The target is large ribosomal subunit protein uL29 from Chloroflexota.

Target sequence: MKTEEIRKLTIDKIEEEIEDAREKLMRMRFQIATGELKDQNLPRTTRREIARLLTVLREKRAEPKTEGEA

Starting binder sequence: SLIEEMLKTKEGKILLLKIILNALKDEKESPIYKFADATLKEVEEEKIPDQEIKDSLRFLIKFLKKQPKMFKKVMEEVEKEHEENN

Modelled complex:
Amino acid sequence: MKTEEIRKLTIDKIEEEIEDAREKLMRMRFQIATGELKDQNLPRTTRREIARLLTVLREKRAEPKTEGEA
Amino acid sequence: SLIEEMLKTKEGKILLLKIILNALKDEKESPIYKFADATLKEVEEEKIPDQEIKDSLRFLIKFLKKQPKMFKKVMEEVEKEHEENN
């Protein structure tokens, strides 16, 4: 998901996407450790996605502190 | 809880991870051992964000709680380290 697409999401949706991406990342790391997943670049791609989500989340929260409580 | 306190610092997370690996040393073929070992290597290489260390440890603890003998062994080692260092 590109940064421009992320900016169209609500704070709540971005937080949901982060949690989903973190779960996906942990499953990938687990599968790589056990030998079930061979593509070692997948965690890096997911980490970049999380970083983009967090960047936009910080931008949206930079408005007055009460906008995105959750 | 003692585990939640350890999760508050990077040093605590690293120590907890090492304790888990030591408690599982007779189970090195298990997927959970392999995951913990891989995680520690990523930490030592400084190639893993702190949030992922925390997420990994929460996953490991949740898994271990379903195996009472291993969980008890881990908790005994955690308590021992706390008493000796604090």
């Amino acid at each position: 998901m590109k940064t421009e697409e992320i900016r169209k999401l609500t704070i709540d949706k971005i937080e949901e996407e982060i949690e989903d991406a973190r779960e996906k990342l942990m499953r990938m790391r687990f599968q790589i450790a056990t030998g079930e997943l061979k593509d070692q670049n997948l965690p890096r791609t997911t980490r970049r996605e999380i970083a983009r989500l967090l960047t936009v989340l910080r931008e949206k929260r930079a408005e007055p502190k009460t906008e995105g409580e959750a | 809880s003692l585990i939640e306190e350890m999760l508050k610092t990077k040093e605590g997370k690293i120590l907890l991870l090492k304790i888990i690996l030591n408690a599982l040393k007779d189970e090195k073929e298990s997927p959970i051992y392999k995951f913990a070992d891989a995680t520690l290597k990523e930490v030592e290489e400084e190639k893993i964000p702190d949030q992922e260390i925390k997420d990994s440890l929460r996953f490991l603890i949740k898994f271990l709680k379903k195996q009472p003998k291993m969980f008890k062994k881990v908790m005994e080692e955690v308590e021992k380290e706390h008493e000796e260092n604090n």

All structures and binding outcomes here are computed predictions, untested by experiment.

The first mutant changes binder Lys34 to Glu and Pro49 to Arg. Predicted affinity is essentially unchanged, and the starting design remains the reference, the best design so far. Position 34, in the binder's third helix, grazes target Ala33 and Thr34 with either charge. In the loop, Arg49 gives up proline's faint touch on target Arg47. Elsewhere, binder Asp55 and Phe63 gain packing, while Glu52 loses its salt bridge to target Arg29, so these shifts may offset each other.

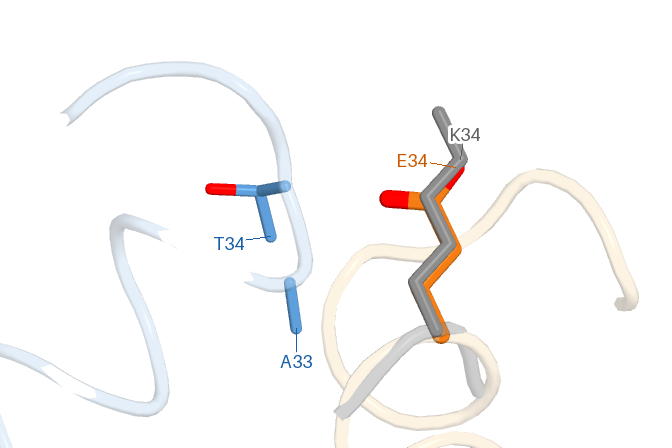
Lys34 to Glu beside target Ala33 and Thr34, with the old side chain gray, the new one orange and target residues blue. Here and below, any dashes link polar atoms that lie close in one sampled model; the discussion ignores those that don't recur across predictions.

Next, Gln51 to Lys is paired with Phe59 to Asp, both in the fourth helix. This mutant is predicted to bind much more weakly and has no reliable placement on the target. In the reference, Gln51 rests against target Arg22, and Phe59 against target Met26 and Phe30. Lysine could repel the arginine, and aspartate would bring charge to a greasy patch; either might be responsible.

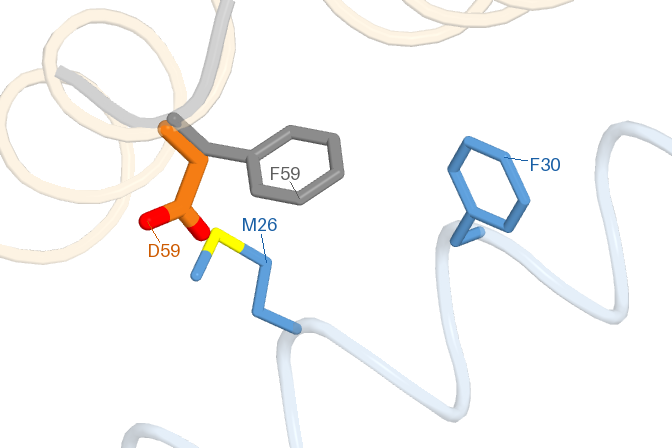
Phe59 to Asp, laid onto the reference pose, with target Met26 and Phe30.

With Pro31 to Asp and Glu52 to Gln, predicted affinity is lower. Glu52, in the fourth helix, normally lies against target Leu25 and forms salt bridges with target Arg29 and Arg47. Neutral glutamine keeps the leucine contact but offers the arginines only a hydrogen bond to Arg47. Asp31, in the third helix, retains proline's contact with target Phe30 and adds Thr34, but sits near the like charge of target Glu36. Both edits plausibly worsen the electrostatics.

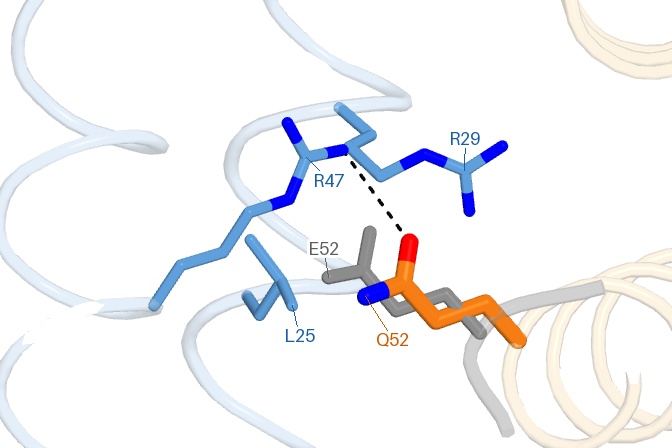
Glu52 to Gln with target Leu25, Arg29 and Arg47.

Changing Phe35 to Tyr and Pro49 to Glu gives a mutant predicted to bind more weakly. Phe35, in the third helix, nestles among target Met26, Arg29, Phe30 and Ala33. Tyrosine keeps all of these but Met26, and Glu49 makes no lasting contact. The added hydroxyl may suit this largely nonpolar site poorly, although other binder residues pick up Met26 and the contacts do not settle the cause.

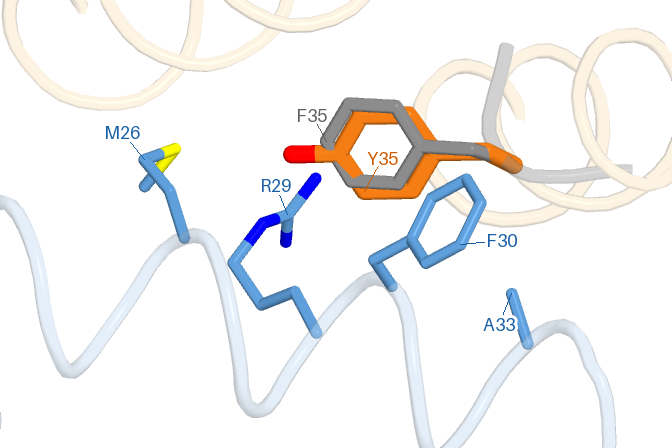
Phe35 to Tyr with target Met26, Arg29, Phe30 and Ala33.

Glu42 to Phe comes with Glu52 to Ala. Predicted affinity is far lower, and no dependable pose emerges. Glu42, in the third helix, pairs with the same target arginines as Glu52, Arg29 and Arg47. Removing both carboxylates probably leaves this positive patch without a counter-charge.

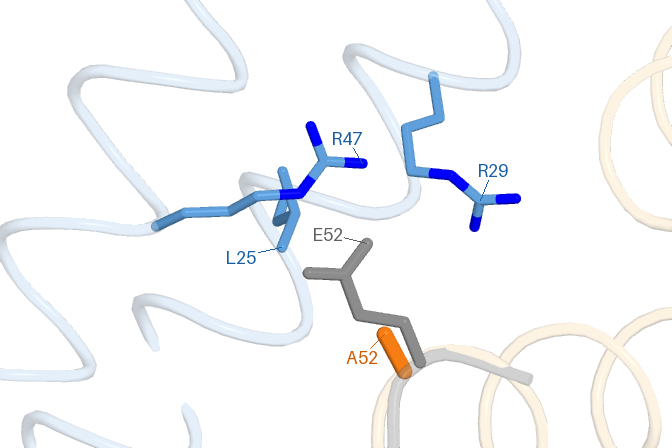
Glu52 to Ala, laid onto the reference pose, with target Leu25, Arg29 and Arg47.

The mutant carrying Lys34 to Gln and Glu52 to Leu is predicted to bind far more weakly, with its position on the target uncertain. Lys34 only skims the target and has already accepted glutamate, so suspicion falls on Leu52, which cannot form salt bridges. Evidently, keeping Glu42 does not guarantee a pose.

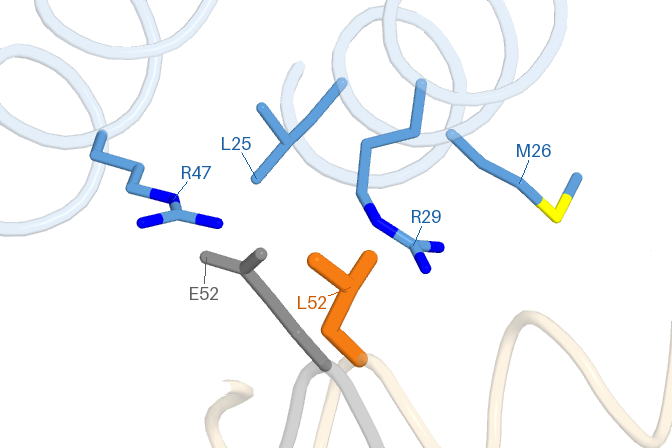
Glu52 to Leu with target Leu25, Met26, Arg29 and Arg47.

For Pro49 to Gln with Glu52 to Gln, predicted affinity is much lower. Gln52 now holds only target Leu25, engaging neither arginine, and Gln49 brushes target Leu54 instead of Arg47. The earlier Gln52 mutant kept a hydrogen bond to Arg47 and suffered less, which may reflect that bond or the different accompanying edit.

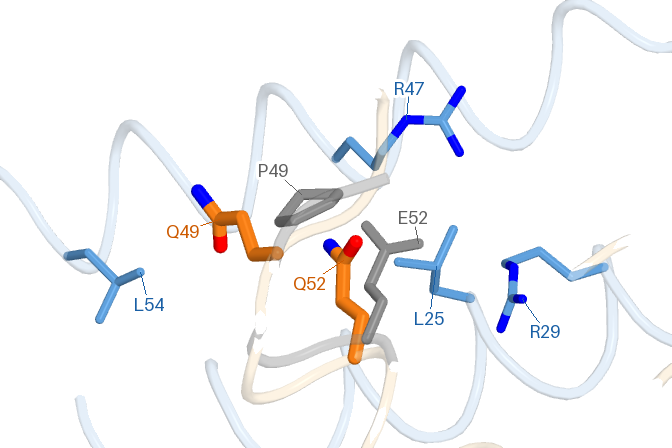
Glu52 to Gln and Pro49 to Gln with target Leu25, Arg29, Arg47 and Leu54.

Glu42 to Leu and Glu52 to Ser together are predicted to bind much more weakly, and the binder finds no convincing pose. Again, both acidic partners of target Arg29 and Arg47 are gone. Serine is polar, but it is short and uncharged, an unlikely substitute for glutamate.

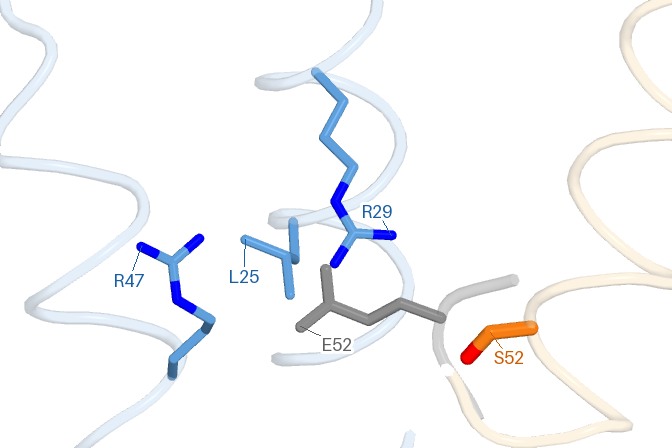
Glu52 to Ser with target Leu25, Arg29 and Arg47.

When Ala38 to Val accompanies Glu52 to Leu, predicted affinity is lower. Valine, in the third helix, turns a slight touch on target Ala33 into real packing. Leu52 lies against target Leu25, Met26 and Arg29, and binder Asp55 gains a salt bridge to target Arg22. These additions may explain why this mutant fares better than the other Leu52 mutant, yet they apparently cannot replace the salt bridges of Glu52.

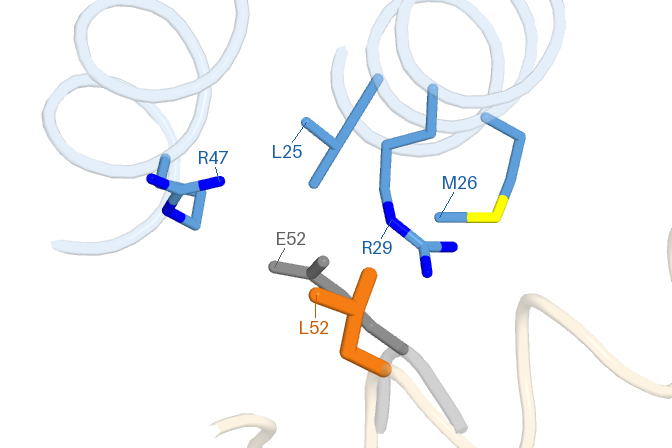
Glu52 to Leu beside target Leu25, Met26, Arg29 and Arg47.

Ala38 to Gln is combined with Glu42 to Ala. The mutant is predicted to bind more tightly and becomes the reference. Gln38 reaches much farther than alanine, hydrogen bonding to both the side chain and backbone of target Arg29 and packing against Arg29 and Ala33. Ala42 gives up its salt bridges, while binder Asp55 gains one to target Arg22, and Pro31 and Lys34 add packing. The glutamine is the likely contributor, though it is not tested alone. Glu42 is dispensable here, with Glu52 still present.

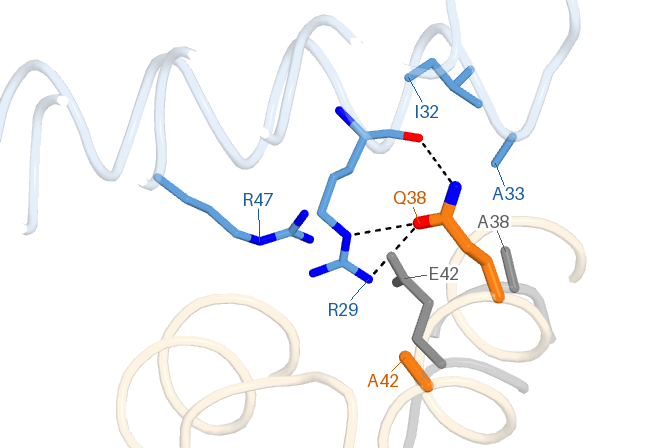
Ala38 to Gln and Glu42 to Ala with target Arg29, Ile32, Ala33 and Arg47.

From this reference, Lys34 to Pro and Gln38 to Ile give far lower predicted affinity. Isoleucine keeps target Ala33 but cannot hydrogen bond to Arg29 through its side chain. Pro34 loosens the contact with Ala33, and proline may also distort the helix. The damage extends to the fourth helix, where the salt bridges from Glu52 to target Arg29 and from Asp55 to target Arg22 disappear.

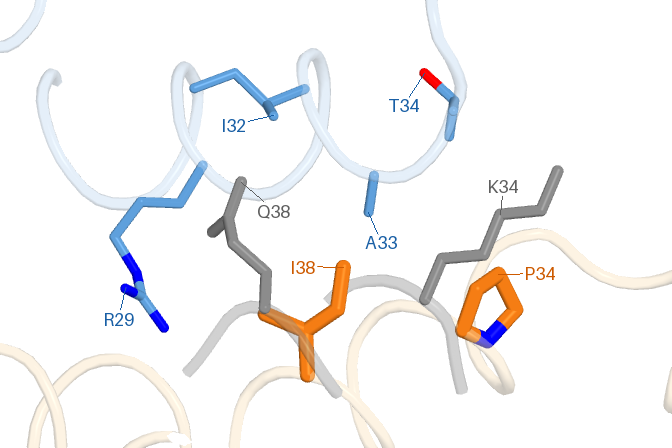
Gln38 to Ile and Lys34 to Pro with target Arg29, Ile32, Ala33 and Thr34.

Phe35 to Tyr and Asp55 to Glu make a mutant predicted to bind far more weakly, with no trustworthy pose. In the reference, Phe35 lies against target Arg29 and Phe30, while Asp55, in the fourth helix, pairs with target Arg22 and contacts Met26. Both edits look conservative, but an extra hydroxyl or methylene could upset a close fit. Tyr35 has now appeared in two setbacks, though never alone.

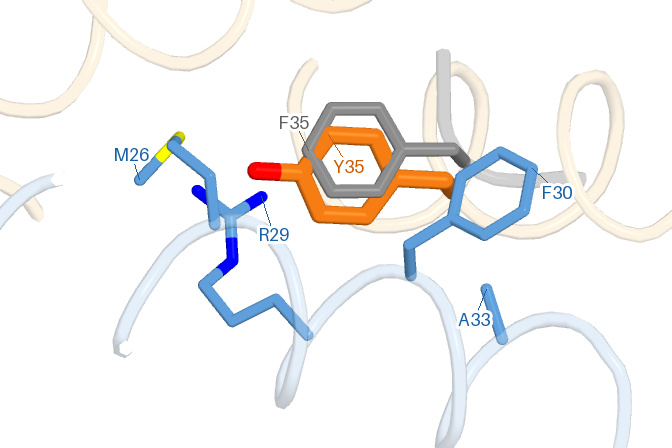
Phe35 to Tyr, laid onto the reference pose, with target Met26, Arg29, Phe30 and Ala33.

With Ala42 to Met and Phe63 to Glu, predicted affinity is higher, and both edits enter the reference. Methionine reaches target Arg29, which alanine does not steadily contact. Arginine has a hydrocarbon stem as well as a charged tip, so a flexible nonpolar neighbor can suit it. In the fourth helix, Glu63 surrenders the packing of Phe63 on target Phe30. That contact seems expendable, though the two edits cannot be credited separately.

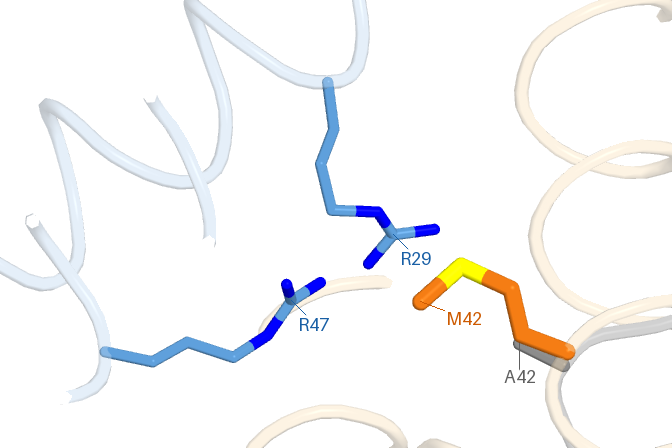
Ala42 to Met with target Arg29 and Arg47.

The next mutant, Phe35 to Met with Glu52 to Ser, is predicted to bind much more weakly and lacks a reliable pose. It removes both the ring lying against target Arg29 and Phe30 and the carboxylate bridging Arg29 and Arg47. With Glu42 already replaced, that arginine pair probably has no acidic partner left.

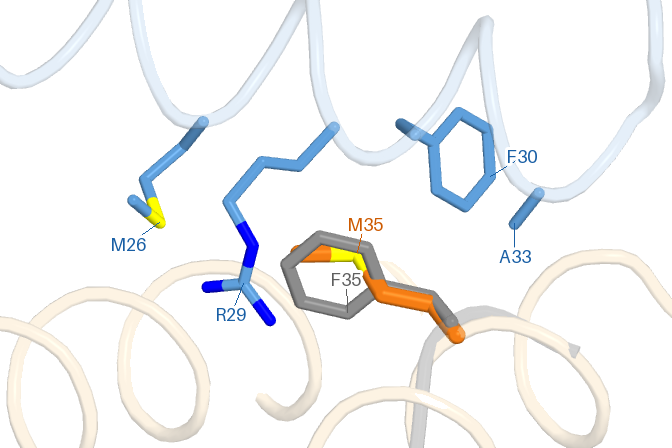
Phe35 to Met with target Met26, Arg29, Phe30 and Ala33.

Predicted affinity is far lower for Gln38 to Asp with Asp55 to Ile. Asp38 forms a salt bridge to target Arg29 but loses the glutamine's backbone hydrogen bond and its packing on Arg29 and Ala33. Ile55 touches target Arg22 and Met26 but cannot pair with the arginine's charge. A new salt bridge, then, need not repay the interactions given up.

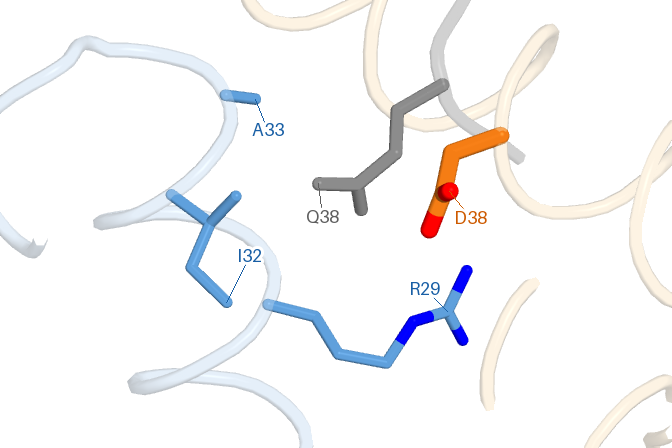
Gln38 to Asp with target Arg29, Ile32 and Ala33.

Pro31 to Gly and Pro49 to Asp yield a mutant predicted to bind more tightly, which becomes the reference. Gly31 only grazes target Phe30 and Thr34, where proline packs against them, and position 49 has no steady contact before or after. The contacts do not explain the gain. Removing prolines might let the backbone settle differently, but that is conjecture.

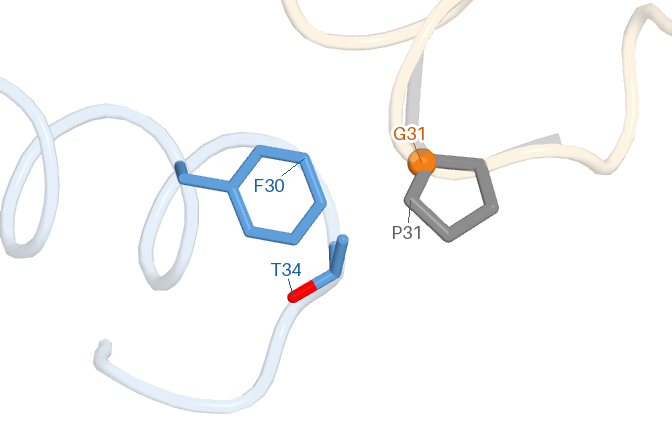
Pro31 to Gly with target Phe30 and Thr34.

Phe35 to Thr with Phe59 to Met gives lower predicted affinity. Met59 preserves the contacts with target Met26 and Phe30, but the small Thr35 barely reaches Arg29, Phe30 and Ala33. Binder Gln38 also loses its packing and its backbone hydrogen bond to target Arg29, suggesting that Phe35 may help hold its neighbor in place.

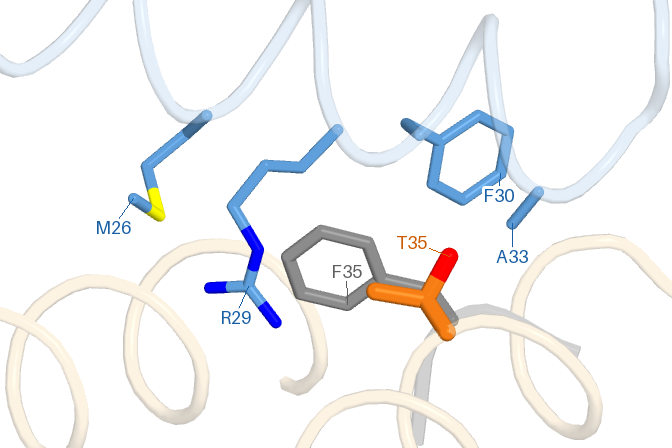
Phe35 to Thr with target Met26, Arg29, Phe30 and Ala33.

The best design overall is the reference carrying Pro31 to Gly, Ala38 to Gln, Glu42 to Met, Pro49 to Asp and Phe63 to Glu. It is predicted to bind far more tightly than the starting design, with a confidently modelled interface.

Final binder sequence: SLIEEMLKTKEGKILLLKIILNALKDEKESGIYKFADQTLKMVEEEKIDDQEIKDSLRFLIKELKKQPKMFKKVMEEVEKEHEENN

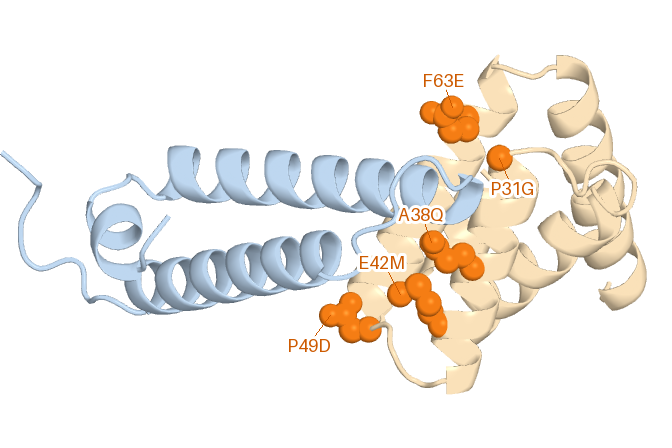
The whole final complex, with the target pale blue, the binder pale orange and side chains that differ from the start as orange spheres.

The predictions favor a binder that surrounds target Arg29 using its third and fourth helices. Glutamate at binder position 52 bridges Arg29 and Arg47 while resting on Leu25, and every mutant replacing it has lower predicted affinity. Glutamine at 38 bonds to the side chain and backbone of Arg29, Thr39 and Ser56 add hydrogen bonds, and methionine at 42 supplies packing. Beside this network, the favored design has phenylalanines at 35 and 59 covering target Phe30, with Phe59 also on Met26. At the edges, binder Asp55 and Gln51 engage target Arg22, and Lys34 rests on target Ala33.

Positions 31, 49 and 63 can do without firm target contacts. The changes to avoid, bearing in mind that all edits come in pairs, are removing the charge at 52, replacing Phe35 even with tyrosine, trading Gln38 for isoleucine or aspartate, and replacing Asp55. Aspartate at 59, lysine at 51 and proline at 34 are also suspect.